# Nanobody variants against an AlpA family transcriptional regulator

Target, from Enterobacterales: MESQKLLRLAQVRAKTGLCKSQIYAHMKEKQFPSSIKIGPTAVAWLEQEIDEWINIKISESRGVISN

Starting nanobody: EVQLVESGGGVVQPGGSLRLSCAASGFTVSTNSLYWYRQAAGIERELIASIYSWGQTFYVKSVKGRFTISRDNSENTMYLQMNSLRAEDTGLYYCAKFSDNQNFPDWFNPNSMQYWGQGTLVTVSS

Structure prediction before any mutation:
């Protein structure tokens, strides 16, 4: 197992270009990676899943896959 | 250890249906991204459908609207429901799991997948 990195919301926003409300709206519709609870009031995302999601958006934009 | 076992292949007539199964062990299906590939004779394996760890699904154009990917956490199994089958759907069908050792997945390069099942044969002929 190589290193796994957890991203906090600010890092997810920076990496995806989405705002907080967009991230949570997409999560509700199962169109974005789920968060992981890392504390009583703290969540994070697996960077591998965020990267996978980014590749989905690239592939959709280029007409290779469709939902 | 991670294992994937496909089943459900067979011979069907054009227009028929089959449901393929990919039984998984060594990880939880509902929290991992999984992929279906197929391989026709003389051709490299091609991605046909995916289900991502968070539940989102995608299909390549040639199967969209005919094939449906799903998973069942209680059976730790992924499924591929194949409807309106055509002769060009004939091939060996594989399930696959992305390697945690890669920093950036490349679904269209089969070498980026670390885990494969043995394959299940689907033959569509009249």
């Amino acid at each position: 197992m190589e290193s796994q990195k957890l991203l906090r919301l600010a890092q997810v926003r920076a990496k995806t270009g989405l705002c907080k409300s967009q991230i949570y709206a997409h999560m509700k519709e199962k169109q974005f990676p789920s968060s992981i609870k890392i504390g009583p009031t703290a969540v994070a995302w697996l960077e591998q899943e965020i990267d996978e999601w980014i590749n989905i958006k690239i592939s959709e934009s280029r007409g290779v896959i469709s939902n | 250890e991670v294992q994937l076992v496909e089943s459900g292949g067979g011979v069907v007539q054009p227009g028929g249906s089959l449901r393929l199964s990919c039984a998984a062990s060594g990880f939880t299906v509902s929290t991992n991204s999984l992929y279906w590939y197929r391989q026709a004779a003389g051709i490299e394996r091609e991605l046909i459908a995916s289900i991502y760890s968070w539940g989102q699904t995608f299909y390549v154009k040639s199967v969209k609207g005919r094939f449906t990917i799903s998973r069942d956490n209680s059976e730790n199994t992924m499924y591929l429901q194949m409807n309106s089958l055509r002769a060009e759907d004939t091939g060996l069908y594989y399930c696959a799991k992305f390697s945690d050792n890669q920093n950036f997945p490349d679904w269209f390069n089969p070498n980026s997948m670390q885990y494969w099942g043995q394959g299940t044969l689907v033959t569509v002929s009249s």

The site centres on the target's helix from Gln48 to Glu60, flanked by a loop around Pro33 and the C-terminal tail. Target residues are always labelled as such, and all others belong to the binder. Numbering is sequential along each chain, not by an antibody scheme.

All structures and outcomes here are computed, not measured. Each variant is built on the best design so far, called the reference, and compared with it.

## Phenylalanine 58 to tyrosine, glutamine 102 to threonine

Q: In CDR2, Phe58 lies against target Ile56, Glu60, Ile65, Ser66 and Asn67. In CDR3, Gln102 has no stable contact. Does binding get worse or better with these mutations?

A: Far better, by prediction, and this variant becomes the reference. Tyr58 keeps the same neighbours, Thr102 grazes target Gln48, and Phe108 gains contact with target Ser59, while Gln56 loses its hydrogen bond to target Gln31. Neither mutation can be credited alone.

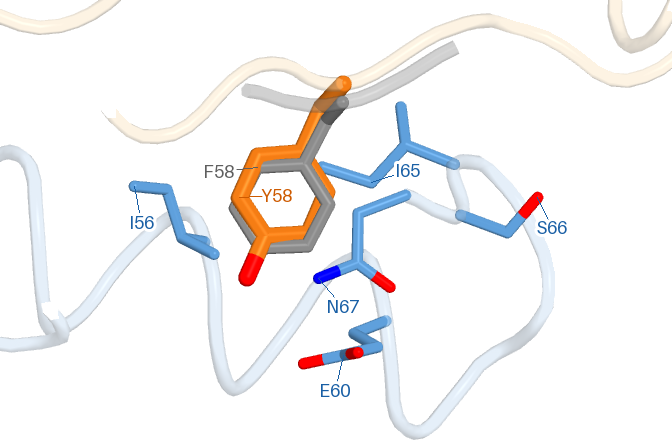
Phenylalanine 58 (gray) to tyrosine (orange), with target Ile56, Glu60, Ile65, Ser66 and Asn67 in blue. In every panel, a dashed line is a polar contact in that particular model; the text goes by what most predictions agree on, which may be fewer bonds.

## Threonine 57 to glutamine

Q: Thr57, in CDR2, brushes target Ser66 and Asn67. Does the glutamine variant outperform the reference at binding?

A: No, they are predicted to perform alike, so the reference stays. Gln57 touches the same residues just as lightly, suggesting that its extra length goes unused.

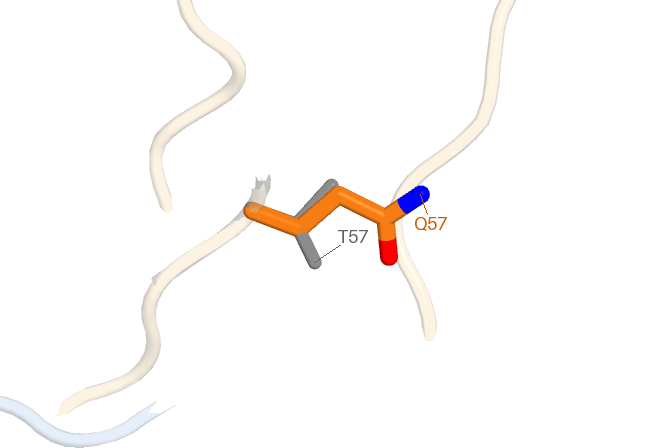
Threonine 57 to glutamine, with no target residue near enough to draw.

## Tyrosine 59 to phenylalanine, asparagine 101 to leucine, phenylalanine 108 to tyrosine

Q: Tyr59, in CDR2, shares a backbone hydrogen bond with target Ser66. In CDR3, Asn101 skims target Met1, Gln4 and Gln48, and Phe108 rests on target Ser59 and Val64. Are these mutations enhancing, neutral or detrimental?

A: Detrimental to predicted affinity, and none is kept. The backbone bond survives and Leu101 grazes target Gln48, but Tyr108 has no lasting contact. Its hydroxyl may suit the nonpolar target Val64 poorly, though the other mutations could contribute.

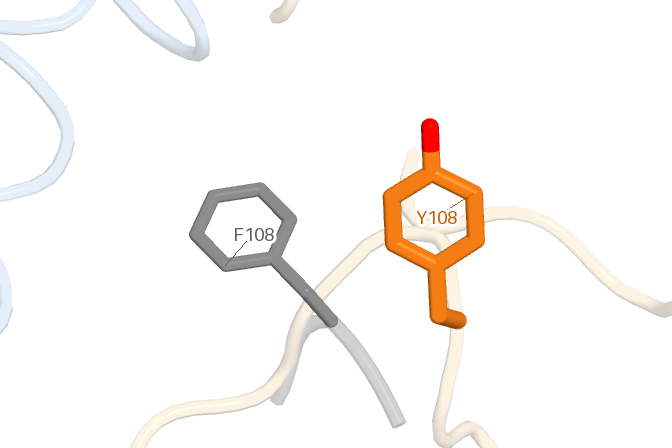
Phenylalanine 108 to tyrosine, with the old binder overlaid on the new pose and no target residue within drawing range.

## Phenylalanine 108 to leucine

Q: Phe108 sits against target Ser59 and Val64. How does leucine look for binding?

A: Promising: predicted binding improves, making this the reference. Leu108 touches both residues only lightly, so closer packing does not explain the gain. A smaller side chain that remains nonpolar may be easier to accommodate.

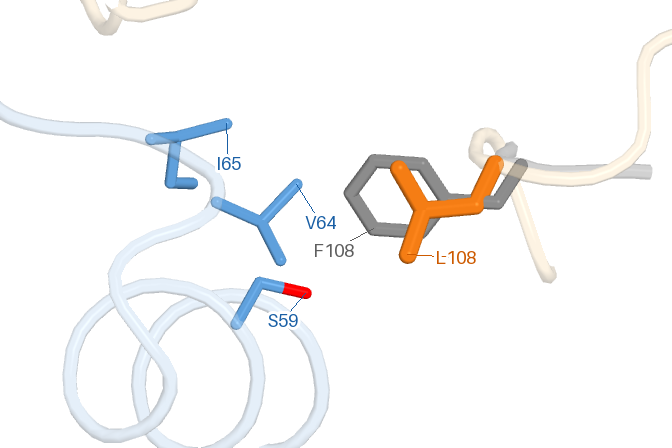
Phenylalanine 108 to leucine, beside target Ser59, Val64 and Ile65.

## Tyrosine 58 to phenylalanine, phenylalanine 104 to tyrosine, tryptophan 107 to proline

Q: Tyr58 spans the target's helix and tail. In CDR3, Phe104 grazes target Asp51, and Trp107 leans on target Asn55 and Ile56. Is this variant a worse binder than the reference?

A: No, it is predicted to bind better, and all three mutations carry forward. Phe58 and Tyr104 keep their predecessors' contacts, while Pro107 merely brushes target Asn55. The contacts do not explain the gain. Proline might stiffen the loop, but its effect is not isolated.

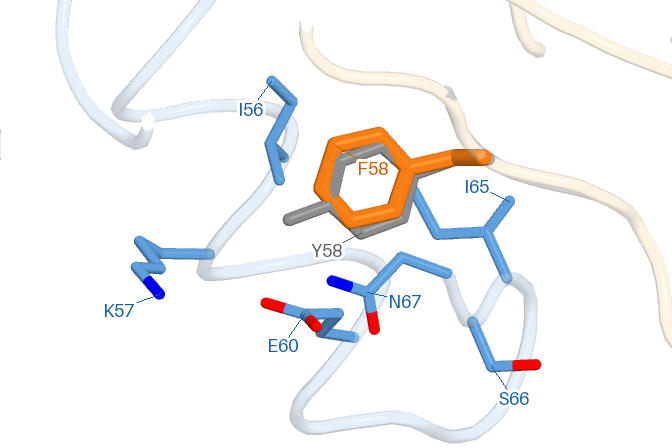
Tyrosine 58 to phenylalanine, among target Ile56, Glu60 and Ile65 to Asn67.

## Aspartate 106 to serine, proline 107 to asparagine

Q: Asp106 and Pro107 both lightly touch target Asn55. How would these mutations change engagement with the target?

A: They greatly weaken modelled engagement and are dropped. Ser106 still grazes target Asn55, Asn107 skims target Ser59, and Asp100 stops packing against target Gln4. Losing proline's rigidity may loosen CDR3, although serine could also matter.

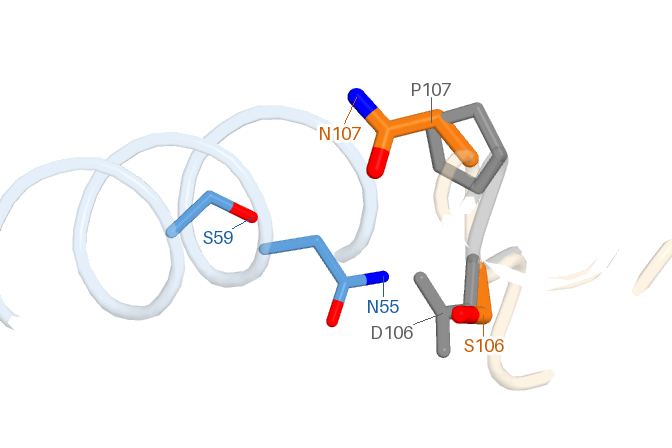
Aspartate 106 to serine and proline 107 to asparagine, near target Asn55 and Ser59.

## Glutamine 56 to methionine, glutamine 114 to alanine

Q: Gln56, in CDR2, rests against target Gln31, while Gln114, in CDR3, has no regular target partner. Does binding get worse or better?

A: Most likely neither, by prediction, and the reference stands. Met56 keeps the contact and Ala114 makes none. Hydrogen bonds appear from the Thr57 backbone to target Asn67 and from Asp106 to target Asn55, without evident benefit.

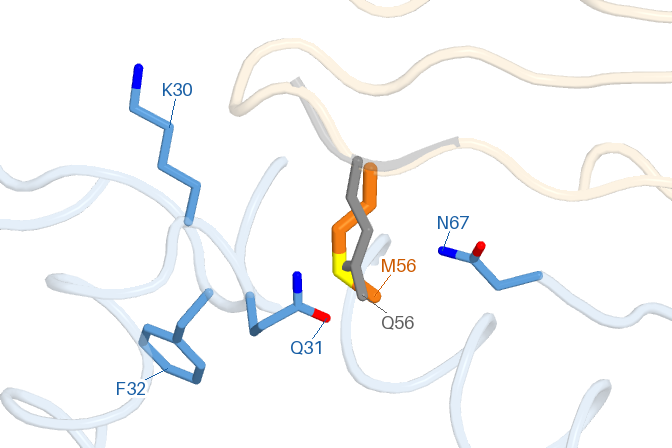
Glutamine 56 to methionine, beside target Lys30, Gln31, Phe32 and Asn67.

## Aspartate 106 to asparagine

Q: Asp106 just reaches target Asn55. Does the uncharged asparagine variant outperform the reference?

A: No, their computed binding is alike, so aspartate stays. Asn106 packs against target Asn55 and hydrogen-bonds to it, but that bond may only replace one with water.

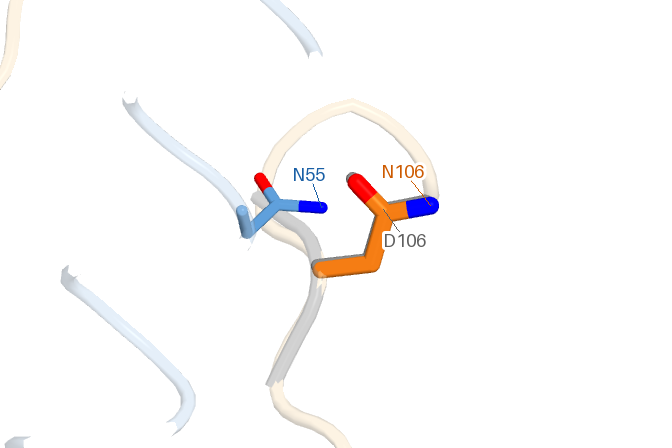
Aspartate 106 to asparagine, next to target Asn55.

## Tryptophan 54 to phenylalanine, glutamine 56 to phenylalanine

Q: Trp54, in CDR2, nestles among target Gln31, Phe32, Pro33, Glu49, Glu52, Trp53 and Ile56. Gln56 meets target Gln31. Is this pair of mutations enhancing, neutral or detrimental?

A: Strongly detrimental to predicted affinity, and neither is kept. Phe54 retains only target Pro33 and Ile56, while Phe56 contacts target Lys30 and Gln31. CDR3 also loses packing at the target's N-terminus. The smaller ring at 54 probably underfills its pocket, though Phe56 may share responsibility.

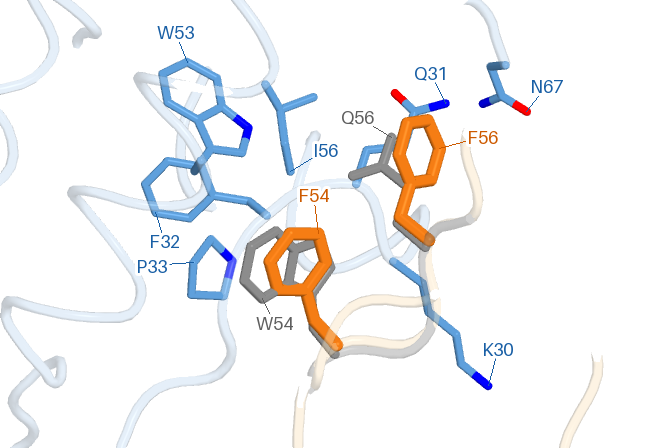
Tryptophan 54 and glutamine 56 to phenylalanine, with target Lys30 to Pro33, Trp53 and Ile56.

## Serine 33 to tyrosine, tyrosine 59 to isoleucine, phenylalanine 98 to proline

Q: Ser33, in CDR1, hydrogen-bonds to target Glu52, and the Tyr59 backbone to target Ser66. Phe98, in CDR3, skims target Gln48 and Glu52. How do these mutations look for binding?

A: Poor; predicted binding deteriorates sharply, and the reference stays. Tyr33 trades its hydrogen bond for packing, Ile59 loses the backbone bond, and Pro98 makes no consistent contact. Those lost bonds may matter despite new ones elsewhere, and proline could distort the base of CDR3.

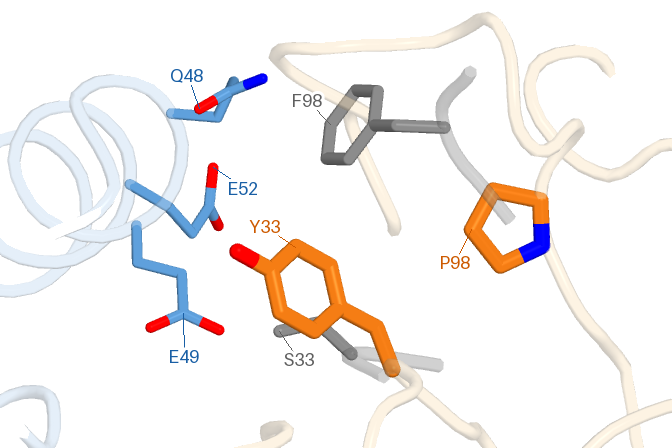
Serine 33 to tyrosine and phenylalanine 98 to proline, near target Gln48, Glu49 and Glu52.

## Tyrosine 52 to glycine, asparagine 101 to phenylalanine

Q: Tyr52, in CDR2, covers target Glu52 and Ile56. Asn101 lies against target Glu2 and Ser3, and its backbone bonds to target Gln48. Is this variant a worse binder?

A: Yes, it is expected to bind far worse and is set aside. Gly52 loses both contacts, while Phe101 adds target Gln4 but gives up the bond. Trp54 and Phe58 each lose some packing, hinting that the Tyr52 ring supports its neighbours, though neither mutation is tested alone.

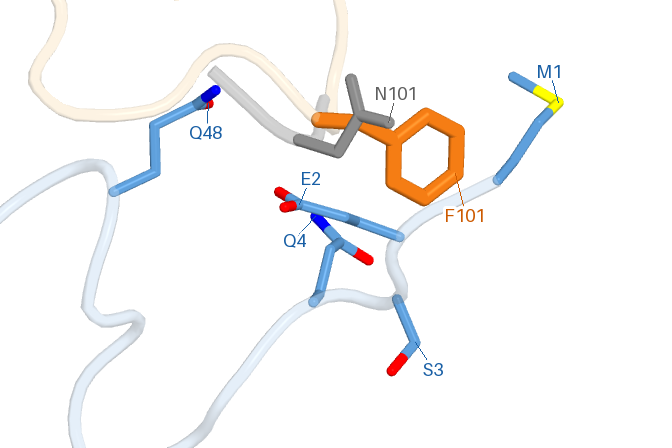
Asparagine 101 to phenylalanine, beside target Met1 to Gln4 and Gln48.

## Serine 33 to asparagine

Q: Ser33 hydrogen-bonds to target Glu52. How would asparagine change engagement?

A: It greatly weakens predicted engagement, so serine stays. Asn33 still bonds to target Glu52, joined by Tyr35, but Asn101 loses its backbone bond to target Gln48. A hydrogen bond at 33 is apparently not enough, and the larger side chain may disturb the fit.

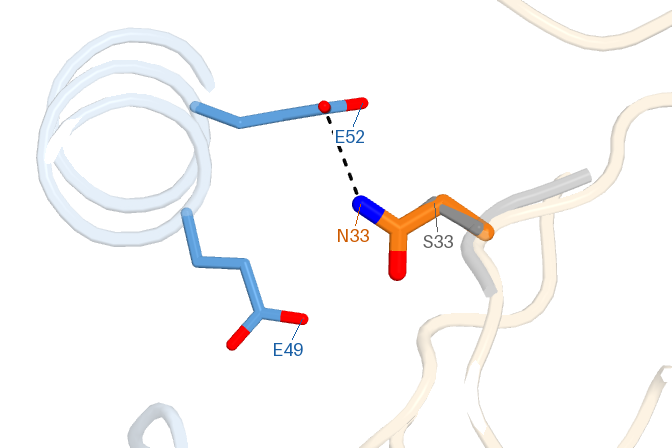
Serine 33 to asparagine, with target Glu49 and Glu52.

## Serine 33 to alanine, phenylalanine 58 to methionine, tyrosine 59 to phenylalanine

Q: Ser33 bonds to target Glu52, Phe58 bridges the target's helix and tail, and Tyr59 pairs backbones with target Ser66. Does binding get worse or better?

A: Worse, by prediction, leaving the reference unchanged. Met58 and Phe59 preserve their contacts, but Ala33 only brushes target Glu52, and Asp100 loses a backbone bond to target Gln4. The missing serine hydroxyl is a plausible cause, as is methionine's flexibility.

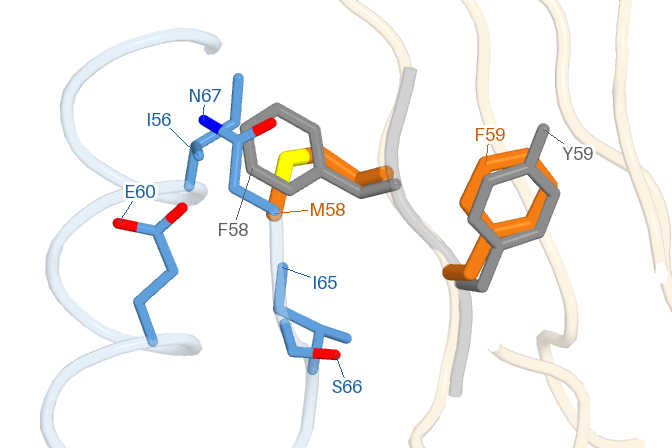
Phenylalanine 58 to methionine and tyrosine 59 to phenylalanine, with target Ile56, Glu60 and Ile65 to Asn67.

## Phenylalanine 58 to tyrosine, proline 107 to asparagine

Q: Phe58 contacts target Ile56, Glu60 and the tail, while Pro107 grazes target Asn55. Does this variant outperform the reference?

A: No, it underperforms in modelled binding and is dropped. Tyr58 keeps the same partners, and Asn107 has no stable contact. Both variants containing Asn107 fall behind, which suggests a role for proline in shaping the loop without proving it.

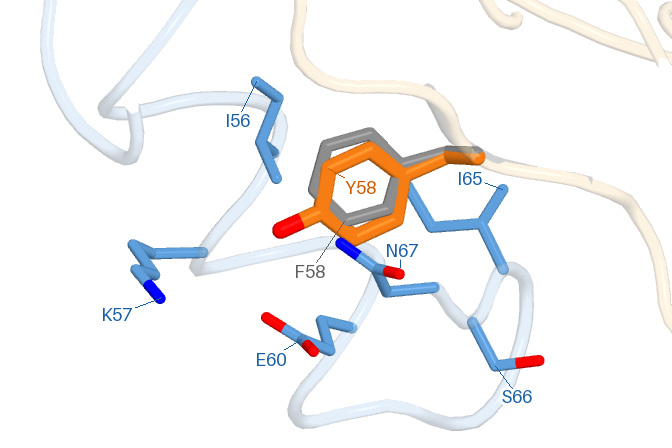
Phenylalanine 58 to tyrosine, among target Ile56, Lys57, Glu60 and Ile65 to Asn67.

## Threonine 57 to serine, tyrosine 59 to phenylalanine

Q: Thr57 skims target Asn67, and the Tyr59 backbone bonds to target Ser66. Is trimming both side chains enhancing, neutral or detrimental?

A: Neutral for predicted affinity, so the reference holds. Ser57 and Phe59 keep those contacts, suggesting that the removed methyl and hydroxyl groups contribute little.

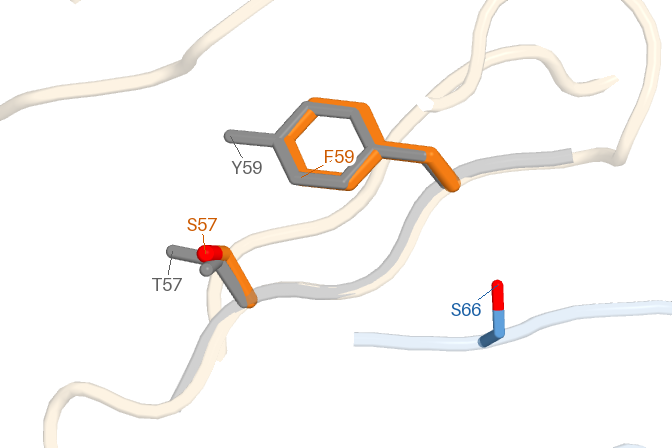
Threonine 57 to serine and tyrosine 59 to phenylalanine, beside target Ser66.

## Tryptophan 54 to histidine

Q: Trp54 fills the space between the target's Pro33 loop and its helix. How does histidine look for binding?

A: Poor; predicted binding deteriorates greatly, and tryptophan stays. No reliable bound arrangement emerges, so new contacts cannot be described. Like phenylalanine, histidine is probably too small here, and it is also more polar.

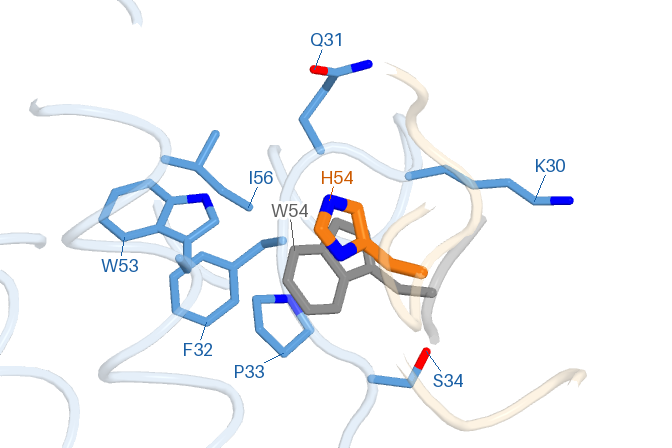
Tryptophan 54 to histidine, with target Lys30 to Ser34, Trp53 and Ile56.

## Glutamine 56 to methionine

Q: Gln56 lies against target Gln31. Is the binder worse with methionine as its only mutation?

A: No, it is predicted to bind about the same, and the reference stays. Met56 also rests on target Gln31, suggesting that this contact does not need an amide.

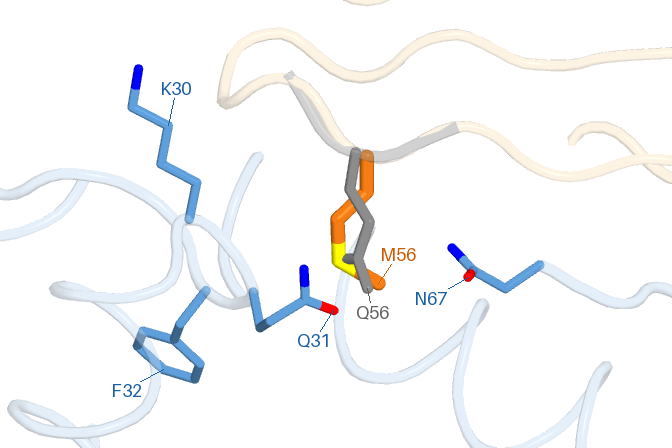
Glutamine 56 to methionine, near target Lys30, Gln31, Phe32 and Asn67.

## What this target wants from a binder

The best design is the fifth variant, predicted to bind far better than the start. It carries glutamine 102 to threonine, phenylalanine 104 to tyrosine, tryptophan 107 to proline and phenylalanine 108 to leucine.

Its sequence: EVQLVESGGGVVQPGGSLRLSCAASGFTVSTNSLYWYRQAAGIERELIASIYSWGQTFYVKSVKGRFTISRDNSENTMYLQMNSLRAEDTGLYYCAKFSDNTNYPDPLNPNSMQYWGQGTLVTVSS

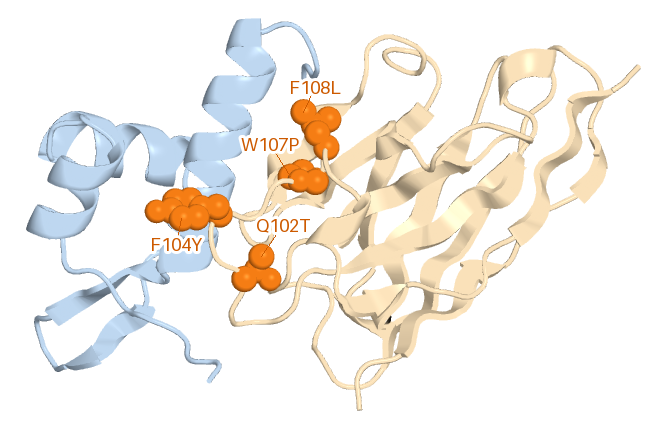
The final complex, with the target pale blue, the binder pale orange and side chains that differ from the start as orange spheres.

The predictions favor an aromatic CDR2 around target Ile56: tryptophan at 54 between loop and helix, tyrosine at 52 on the helix, and phenylalanine at 58 reaching the tail, where tyrosine makes the same contacts. Small hydroxyl side chains meet the helix's acids, with Ser33 bonding to target Glu52 and Ser53, never varied, to target Glu49. Either tyrosine or phenylalanine at 59 preserves the backbone bond to target Ser66.

In CDR3, the backbone of residues 99 to 102 bonds to target Gln4 and Gln48. The predictions favor leucine at 108 and, less certainly, proline at 107. Thr102 and Tyr104 are never tested alone.

The predictions argue against shrinking Trp54 or enlarging Ser33. Combined mutations also caution against removing the Tyr52 ring or the Ser33 hydroxyl. Methionine at 56, glutamine or serine at 57, and asparagine at 106 appear tolerated but offer no predicted gain.